The target is a DUF6883 domain-containing protein from Nitrospiraceae.

Target sequence: MKRSNAARAIVDVRKLRDYCLSREHPRGQHKARVFQSALGWTAASAEEVRRRLLEVVQREEATFLGSDDCGKRYALDFSVHGPAGPVTVRSLWIVRRDEDFPRFASCYIL

Starting nanobody, numbered sequentially along the chain: EVQLLESGGGEVQPGGSLRLSCAASGFTVSDYAMSWYRQAPGKQREWVSIITRNGNTNYAESVKGRFTISRDNAKNTLYLQMSSLRAEDTAVYYCARSLYSGTIVFEGDFKYWGQGTLVTVKP

Co-folded model of the target and the binder:
């Protein structure tokens, strides 16, 4: 993933606030529980996490995961300090077929 | 403007103790995550300990139970109390401050560093 394209990355805060960090989301609630227990992240953290993901996507090397009808998919892993020590977070990104920049899809703790 | 000054290093026998200090200026130590790192000769710098903005502490496995990180907000100083020192603890120890004052701390966020203080544990 080219560095200039990463500078144009998009992180929709709703994917964090309303899914990854939402204790109310039907599919995301277990993920949110893990983020809260391991890192203290909650839905209130969403904007801070968004800003940090925008930094990570420019700094870290992405791993290409493959292509599908929607586009090219990438993983970016980074370490975060939590109360019980560092944990690795995997962030998932897509470059859509008709675009040339990454969009944040989701994240979880490894 | 941001300055970190480590002190308290020296020579010590195996099993001994030292307390390292890091005097901070240009910021308030309790507003940021603070860490200790160390670098042995010929080795890469490695993380030793962290104290987060809200006071949570953690340690590398190799020093857990032997080292204690703390801070004194009135003196604007970070400490590392080292006990049960071993030869492998010989290194230059660095105080580091996180770039960002928020509650989220990535490994790559420690951008402000002191000059280091040498700890030598005699064989």
């Amino acid at each position: 993933m080219k560095r200039s394209n990463a500078a144009r990355a998009i992180v929709d805060v709703r994917k964090l606030r309303d899914y990854c960090l939402s204790r109310e989301h039907p599919r995301g609630q277990h993920k949110a529980r893990v983020f809260q227990s391991a890192l203290g992240w909650t839905a209130a953290s969403a904007e801070e996490v968004r800003r940090r993901l925008l930094e990570v996507v420019q700094r870290e090397e992405a791993t290409f995961l493959g292509s599908d009808d929607c586009g090219k998919r990438y993983a970016l892993d980074f370490s975060v300090h939590g109360p019980a020590g560092p944990v690795t977070v995997r962030s998932l990104w897509i470059v859509r077929r008709d675009e040339d920049f990454p969009r944040f899809a989701s994240c979880y703790i490894l | 403007e941001v300055q970190l000054l480590e002190s308290g290093g020296g020579e010590v026998q195996p099993g001994g103790s030292l307390r390292l200090s890091c005097a901070a200026s240009g910021f308030t130590v309790s507003d940021y995550a603070m860490s200790w790192y160390r670098q042995a000769p010929g080795k890469q710098r490695e993380w030793v300990s962290i104290i987060t903005r809200n006071g949570n502490t953690n340690y590398a496995e190799s020093v857990k139970g032997r080292f204690t990180i703390s801070r004194d907000n009135a003196k604007n100083t970070l400490y590392l109390q080292m006990s049960s020192l071993r030869a492998e603890d010989t290194a230059v120890y660095y105080c580091a401050r996180s770039l960002y004052s928020g509650t989220i701390v990535f490994e790559g966020d420690f951008k402000y560093w002191g000059q280091g203080t040498l700890v030598t544990v005699k064989p």

All structures and outcomes here come from computation, not from laboratory measurement.

## Step 1: Y100G, G102H and F106R

In the binder's CDR3, Y100 rests against target R52, G102 grazes target E48, and F106 sits among target R52, V56, F78 and V80. What do Y100G, G102H and F106R do together?

Predicted binding is weaker, so the starting design remains the incumbent, the best so far. The variant cannot be placed reliably. Putting arginine in a largely hydrophobic site beside target R52 is a plausible cause, though no mutation is isolated.

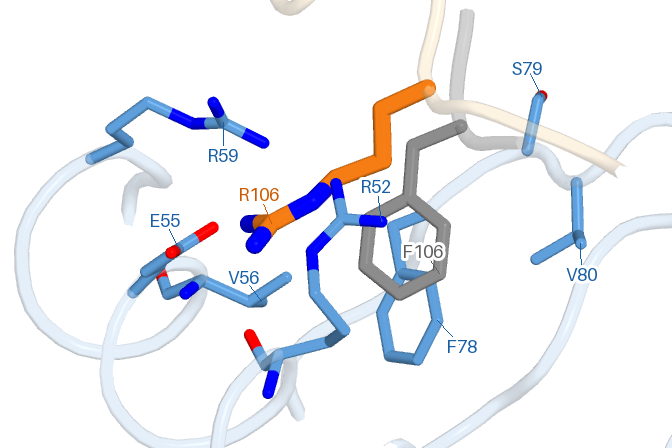
F106R laid onto the earlier design's pose, with the old side chain gray, the new one orange, and target residues including R52, F78 and V80 blue. Dashes in these pictures mark polar contacts in a single prediction; the description keeps to bonds found in a majority of the models.

## Step 2: F106L

Does F106L, a smaller hydrophobe, suit the site phenylalanine occupies among target R52, V56, F78 and V80?

Predicted affinity increases, making this the incumbent. Leucine loses target V56 but keeps the others, and binder I104 now packs against target R52. It may fit more comfortably between the target's helix and strand.

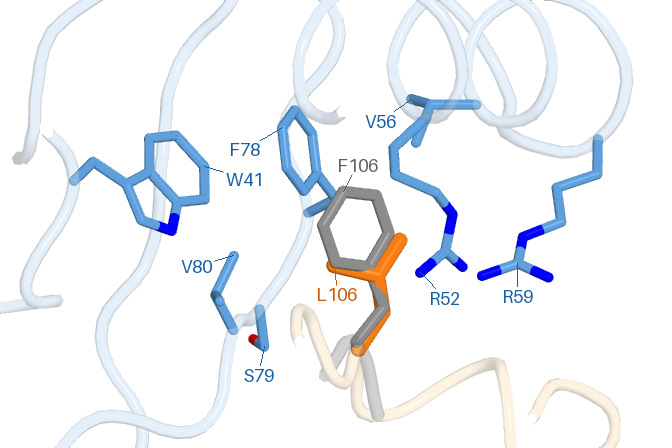
F106L among target R52, V56, F78 and V80.

## Step 3: L106Y

Binder L106 touches target R52, F78 and V80. What happens when L106Y restores a ring, now with a hydroxyl?

The mutation is predicted to be severely damaging, and leucine stays. No dependable complex emerges, but tyrosine is probably too bulky or too polar here.

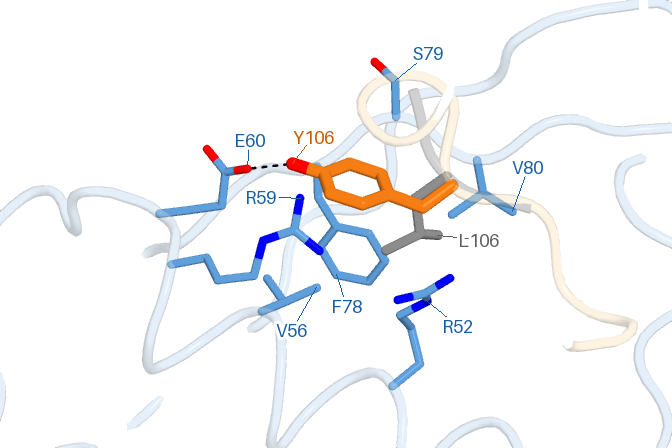
L106Y near target R52, V56, F78 and V80.

## Step 4: I50H

In CDR2, I50 leans on target H81. How does the more polar I50H compare?

It is computed to be unfavorable and is dropped. The binding geometry is uncertain, though histidine may be a poor substitute for isoleucine's nonpolar surface.

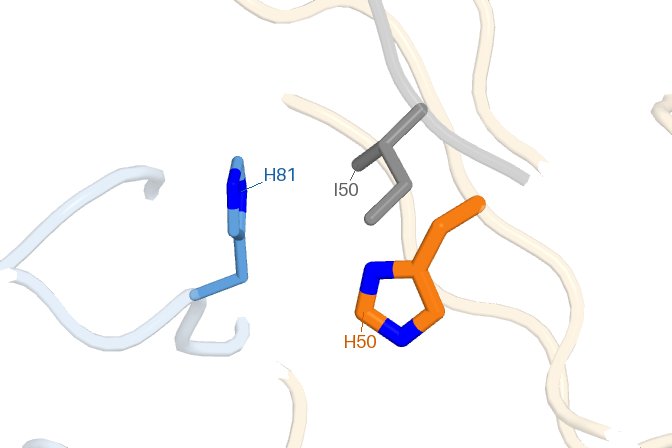
I50H beside target H81.

## Step 5: T52F

Also in CDR2, T52 has no consistent contact with the target. What does the larger T52F do?

Predicted binding is stronger, and T52F joins F106L in the incumbent. The new ring reaches target H81, which likely outweighs two side effects: binder I104 stops packing against target R52, and binder K111 lies near the similarly charged target R59.

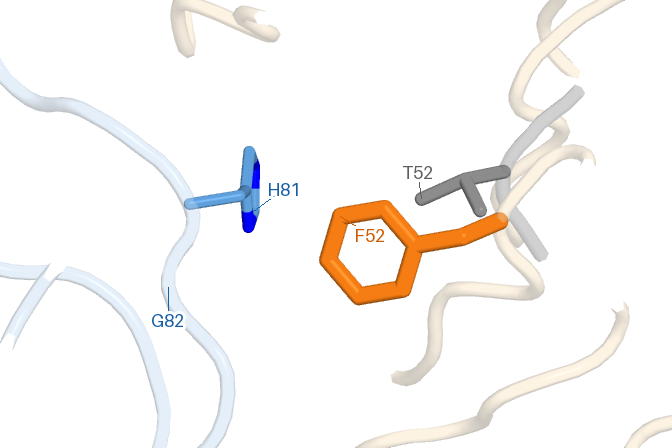
T52F beside target H81 and G82.

## Step 6: I50H alongside F52

Binder I50 now shares target H81 with binder F52. How does I50H fare in this setting?

Predicted affinity decreases sharply, so isoleucine remains. Again there is no trustworthy structure, but the result in both backgrounds suggests a need for nonpolar packing here.

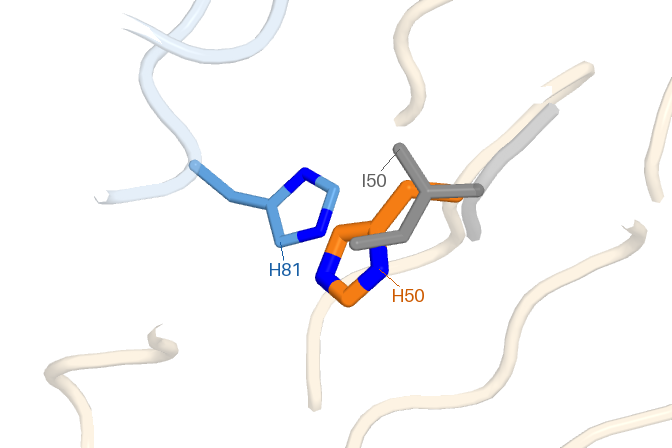
I50H next to target H81.

## Step 7: N58D, Y100E and V105A

In CDR2, N58 hydrogen-bonds to the backbone of target P83. Binder Y100 touches target R52 and now hydrogen-bonds to target E55, while binder V105 packs and pairs backbones with target H81. What follows from N58D, Y100E and V105A?

The set is computed to be highly unfavorable and is discarded, with no reliable bound arrangement. Aspartate lacks asparagine's hydrogen-bond donor, glutamate could repel target E55, and alanine offers less surface. Any of these might contribute.

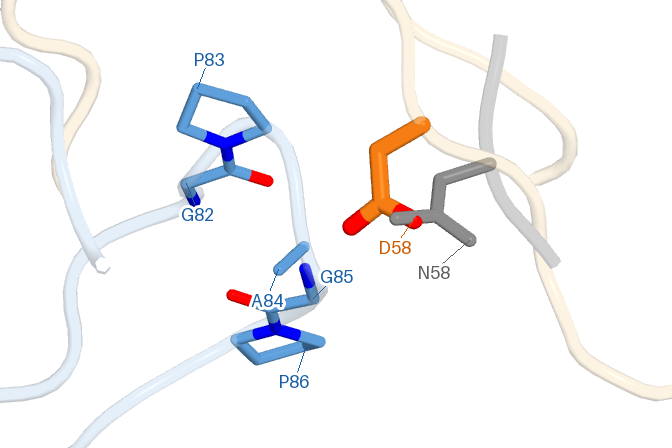
N58D by the target's G82 to P86 stretch.

## Step 8: N58H

Can N58H stand in for the asparagine that bonds to the backbone of target P83?

Predicted binding is weaker, and asparagine stays. Histidine keeps that bond and adds packing against target G82 and P83, so the contacts do not explain the decline.

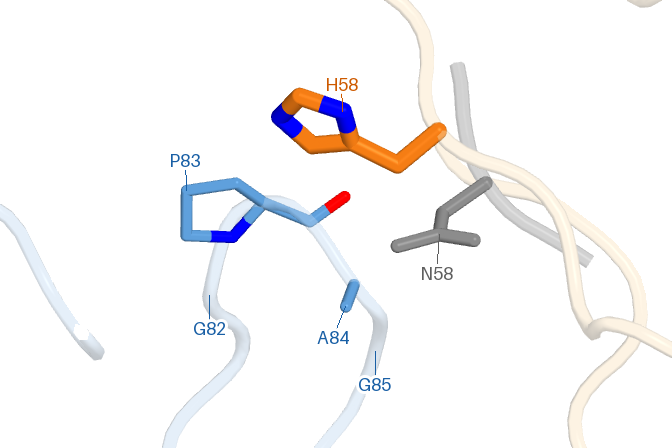
N58H near target G82, P83, A84 and G85.

## Step 9: E107L

In CDR3, E107 packs and pairs backbones with target S79, and hydrogen-bonds to target H81. What if E107L removes its charge?

The mutation is predicted to be tolerated, with no clear change, and the incumbent stands. Leucine keeps the backbone pairing, and new packing against target V80, H81 and P86 may offset the lost side-chain bond.

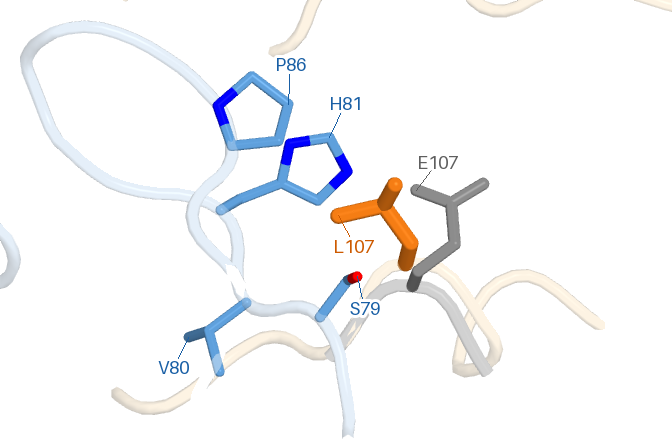
E107L with target S79, V80, H81 and P86.

## Step 10: F52L, E107Y and F110Y

Binder F52 packs against target H81, binder E107 bonds to it, and CDR3's F110 only brushes it. How do F52L, E107Y and F110Y play out?

Predicted affinity decreases, and none is kept. Both tyrosines hydrogen-bond to target H81, and Y107 adds packing. However, binder L52 loses steady contact and framework W47 separates from target P86, losses that may outweigh the gains.

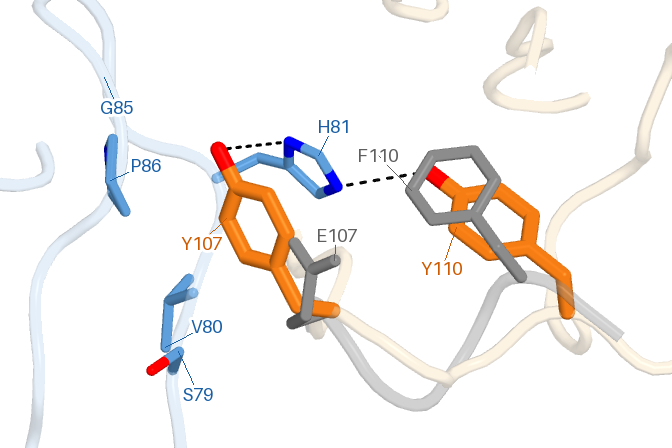
E107Y and F110Y near target S79, V80, H81 and P86.

## Step 11: Y100Q

Binder Y100 lies against target R52 and E55, hydrogen-bonding to the latter. Does removing its ring with Y100Q matter?

Predicted binding is essentially unchanged, so the incumbent keeps tyrosine. Glutamine preserves the bond, and binder I104 resumes packing against target R52, perhaps compensating for the ring.

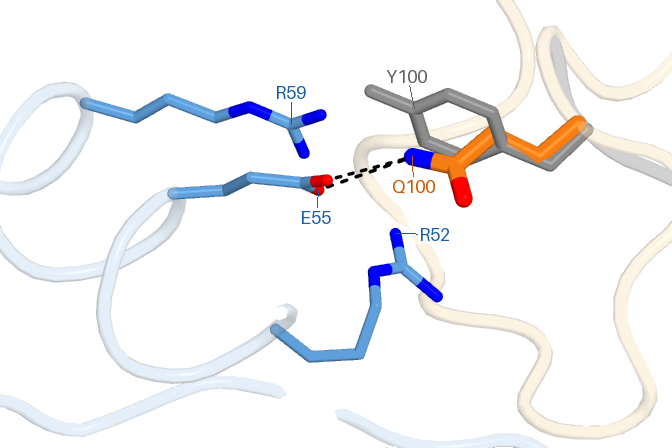
Y100Q near target R52, E55 and R59.

## Step 12: N58L

Binder N58 offers its amide to the backbone of target P83. What about N58L, similar in size but nonpolar?

It is predicted to be very damaging and is set aside. Leucine touches target P83 without bonding to it, and binder W47 loses target P86. Histidine kept the bond and cost less, which suggests the bond matters.

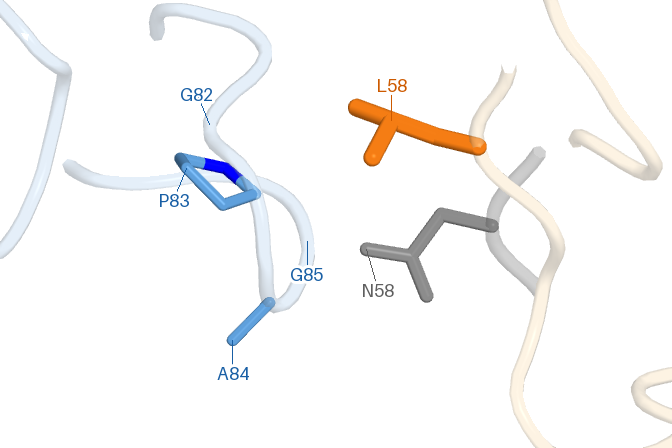
N58L near target G82, P83, A84 and G85.

## Step 13: S101P

In CDR3, S101 makes no lasting target contact. What is the effect of S101P?

The mutation is computed to be unfavorable, so serine remains. Proline makes no lasting contact either, and added packing elsewhere does not explain the result. Its rigid backbone might restrict the loop's shape.

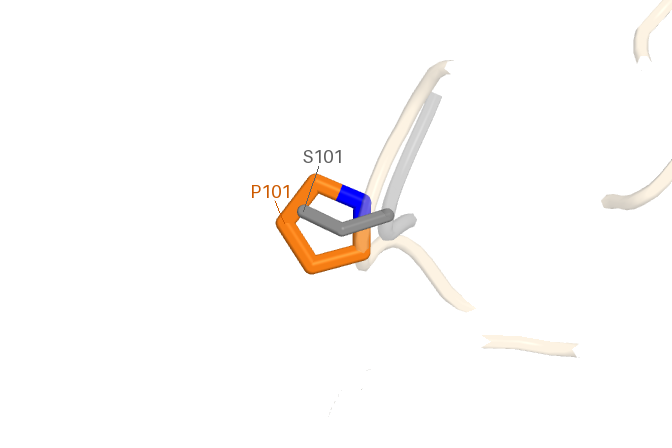
S101P, with no target residue close enough to draw.

## Step 14: T103Y

Binder T103 hydrogen-bonds to target E48 through both backbone and side chain. How does T103Y, with its more distant hydroxyl, compare?

Predicted affinity decreases, and threonine is retained. Only the backbone bond survives, probably because tyrosine's hydroxyl overshoots the carboxylate.

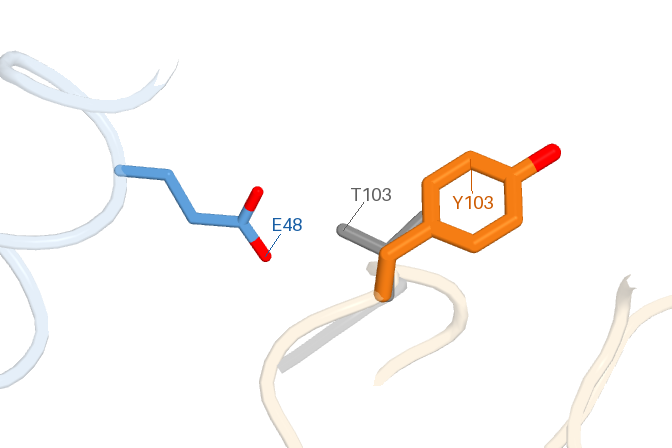
T103Y beside target E48.

## Step 15: V105I

Binder V105 meets target H81 through packing and backbone pairing. What does the extra carbon of V105I do?

Predicted binding is weaker, leaving valine in place. Both interactions persist, so the contacts offer no explanation, though space may be tight.

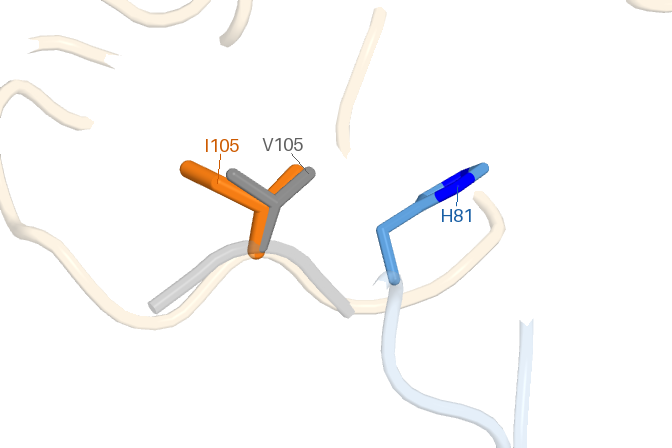
V105I beside target H81.

## Step 16: F52H, S98T and G108S

Binder F52 rests on target H81. In CDR3, S98 has no regular partner and G108 skims target R59. What comes of F52H, S98T and G108S?

The combination is predicted to be advantageous and becomes the incumbent. Binder H52 still packs against target H81, binder T98 stays unengaged, and binder S108 hydrogen-bonds to target R59. Elsewhere, binder I104 regains target R52 while binder Y100 loses target E55. The serine's bond is a plausible contributor, but the three effects cannot be separated.

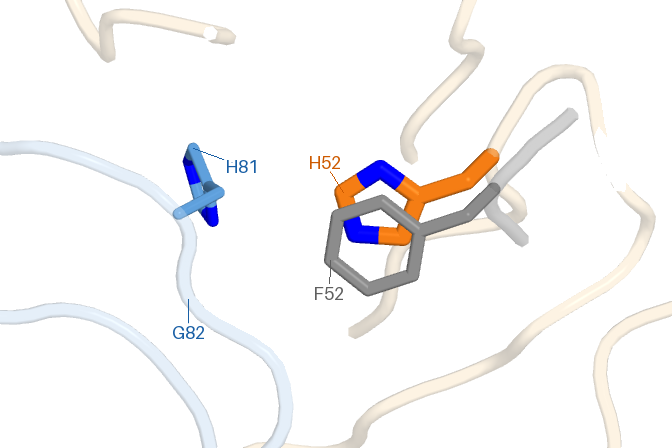
F52H beside target H81 and G82.

## Step 17: N58S, Y100T and L106Q

Binder N58 now bonds to the target backbone at G82 and P83 and touches target A84 and G85. Binder Y100 engages target E48 and R52, and binder L106 sits among target R52, F78 and V80. How do N58S, Y100T and L106Q fare?

Predicted binding is far weaker, and the incumbent holds. Binder S58 only touches target A84, and binder T100 disengages. Glutamine bonds to target R52, R59 and the S79 backbone, but loses target F78, while binder E107 no longer pairs with target S79. The new polar contacts apparently cannot replace the lost packing and backbone bonds.

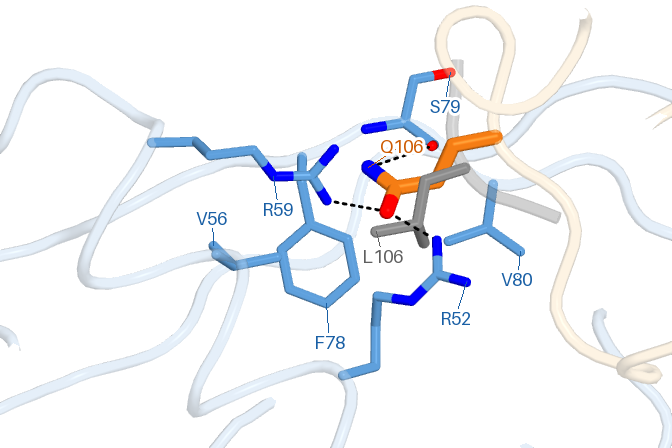
L106Q among target R52, R59, F78, S79 and V80.

## What this target wants

The best design overall comes from step 16. It carries T52H, S98T, F106L and G108S, and its predicted binding is far stronger than the starting nanobody's.

Final sequence: EVQLLESGGGEVQPGGSLRLSCAASGFTVSDYAMSWYRQAPGKQREWVSIIHRNGNTNYAESVKGRFTISRDNAKNTLYLQMSSLRAEDTAVYYCARTLYSGTIVLESDFKYWGQGTLVTVKP

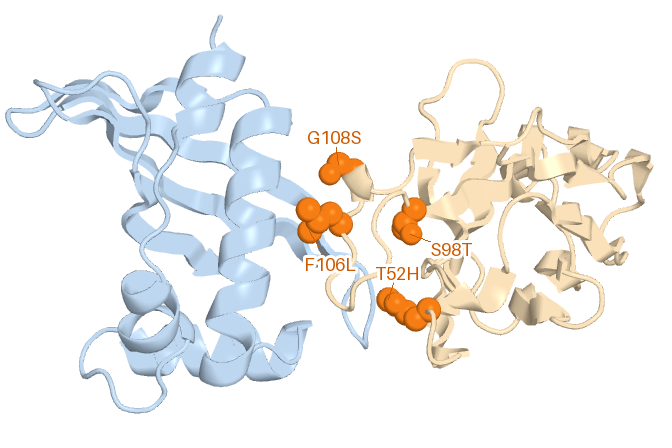
The final complex, with the target pale blue, the binder pale orange and side chains that differ from the start as orange spheres.

The predictions favor a CDR3 that bridges the target's helix and strand. Binder V105 and E107 pair backbones with target H81 and S79, binder I104 packs against target W41, E48, V49 and R52, and binder D109 forms salt bridges with target R52 and R59. Leucine is the preferred side chain at binder position 106, ahead of phenylalanine and far ahead of tyrosine.

Around target H81, they favor binder W47 and I50 together with a ring at position 52. Short polar side chains suit the hydrogen-bonding sites: binder N58 for the target loop's backbone, T103 for target E48, and possibly S108 for target R59. Binder positions 100 and 107 are more forgiving, accepting glutamine and leucine respectively.

The predictions argue against tyrosine at binder positions 103 and 106, histidine at 50, proline at 101, isoleucine at 105, and replacing N58, especially with a side chain that cannot donate a hydrogen bond.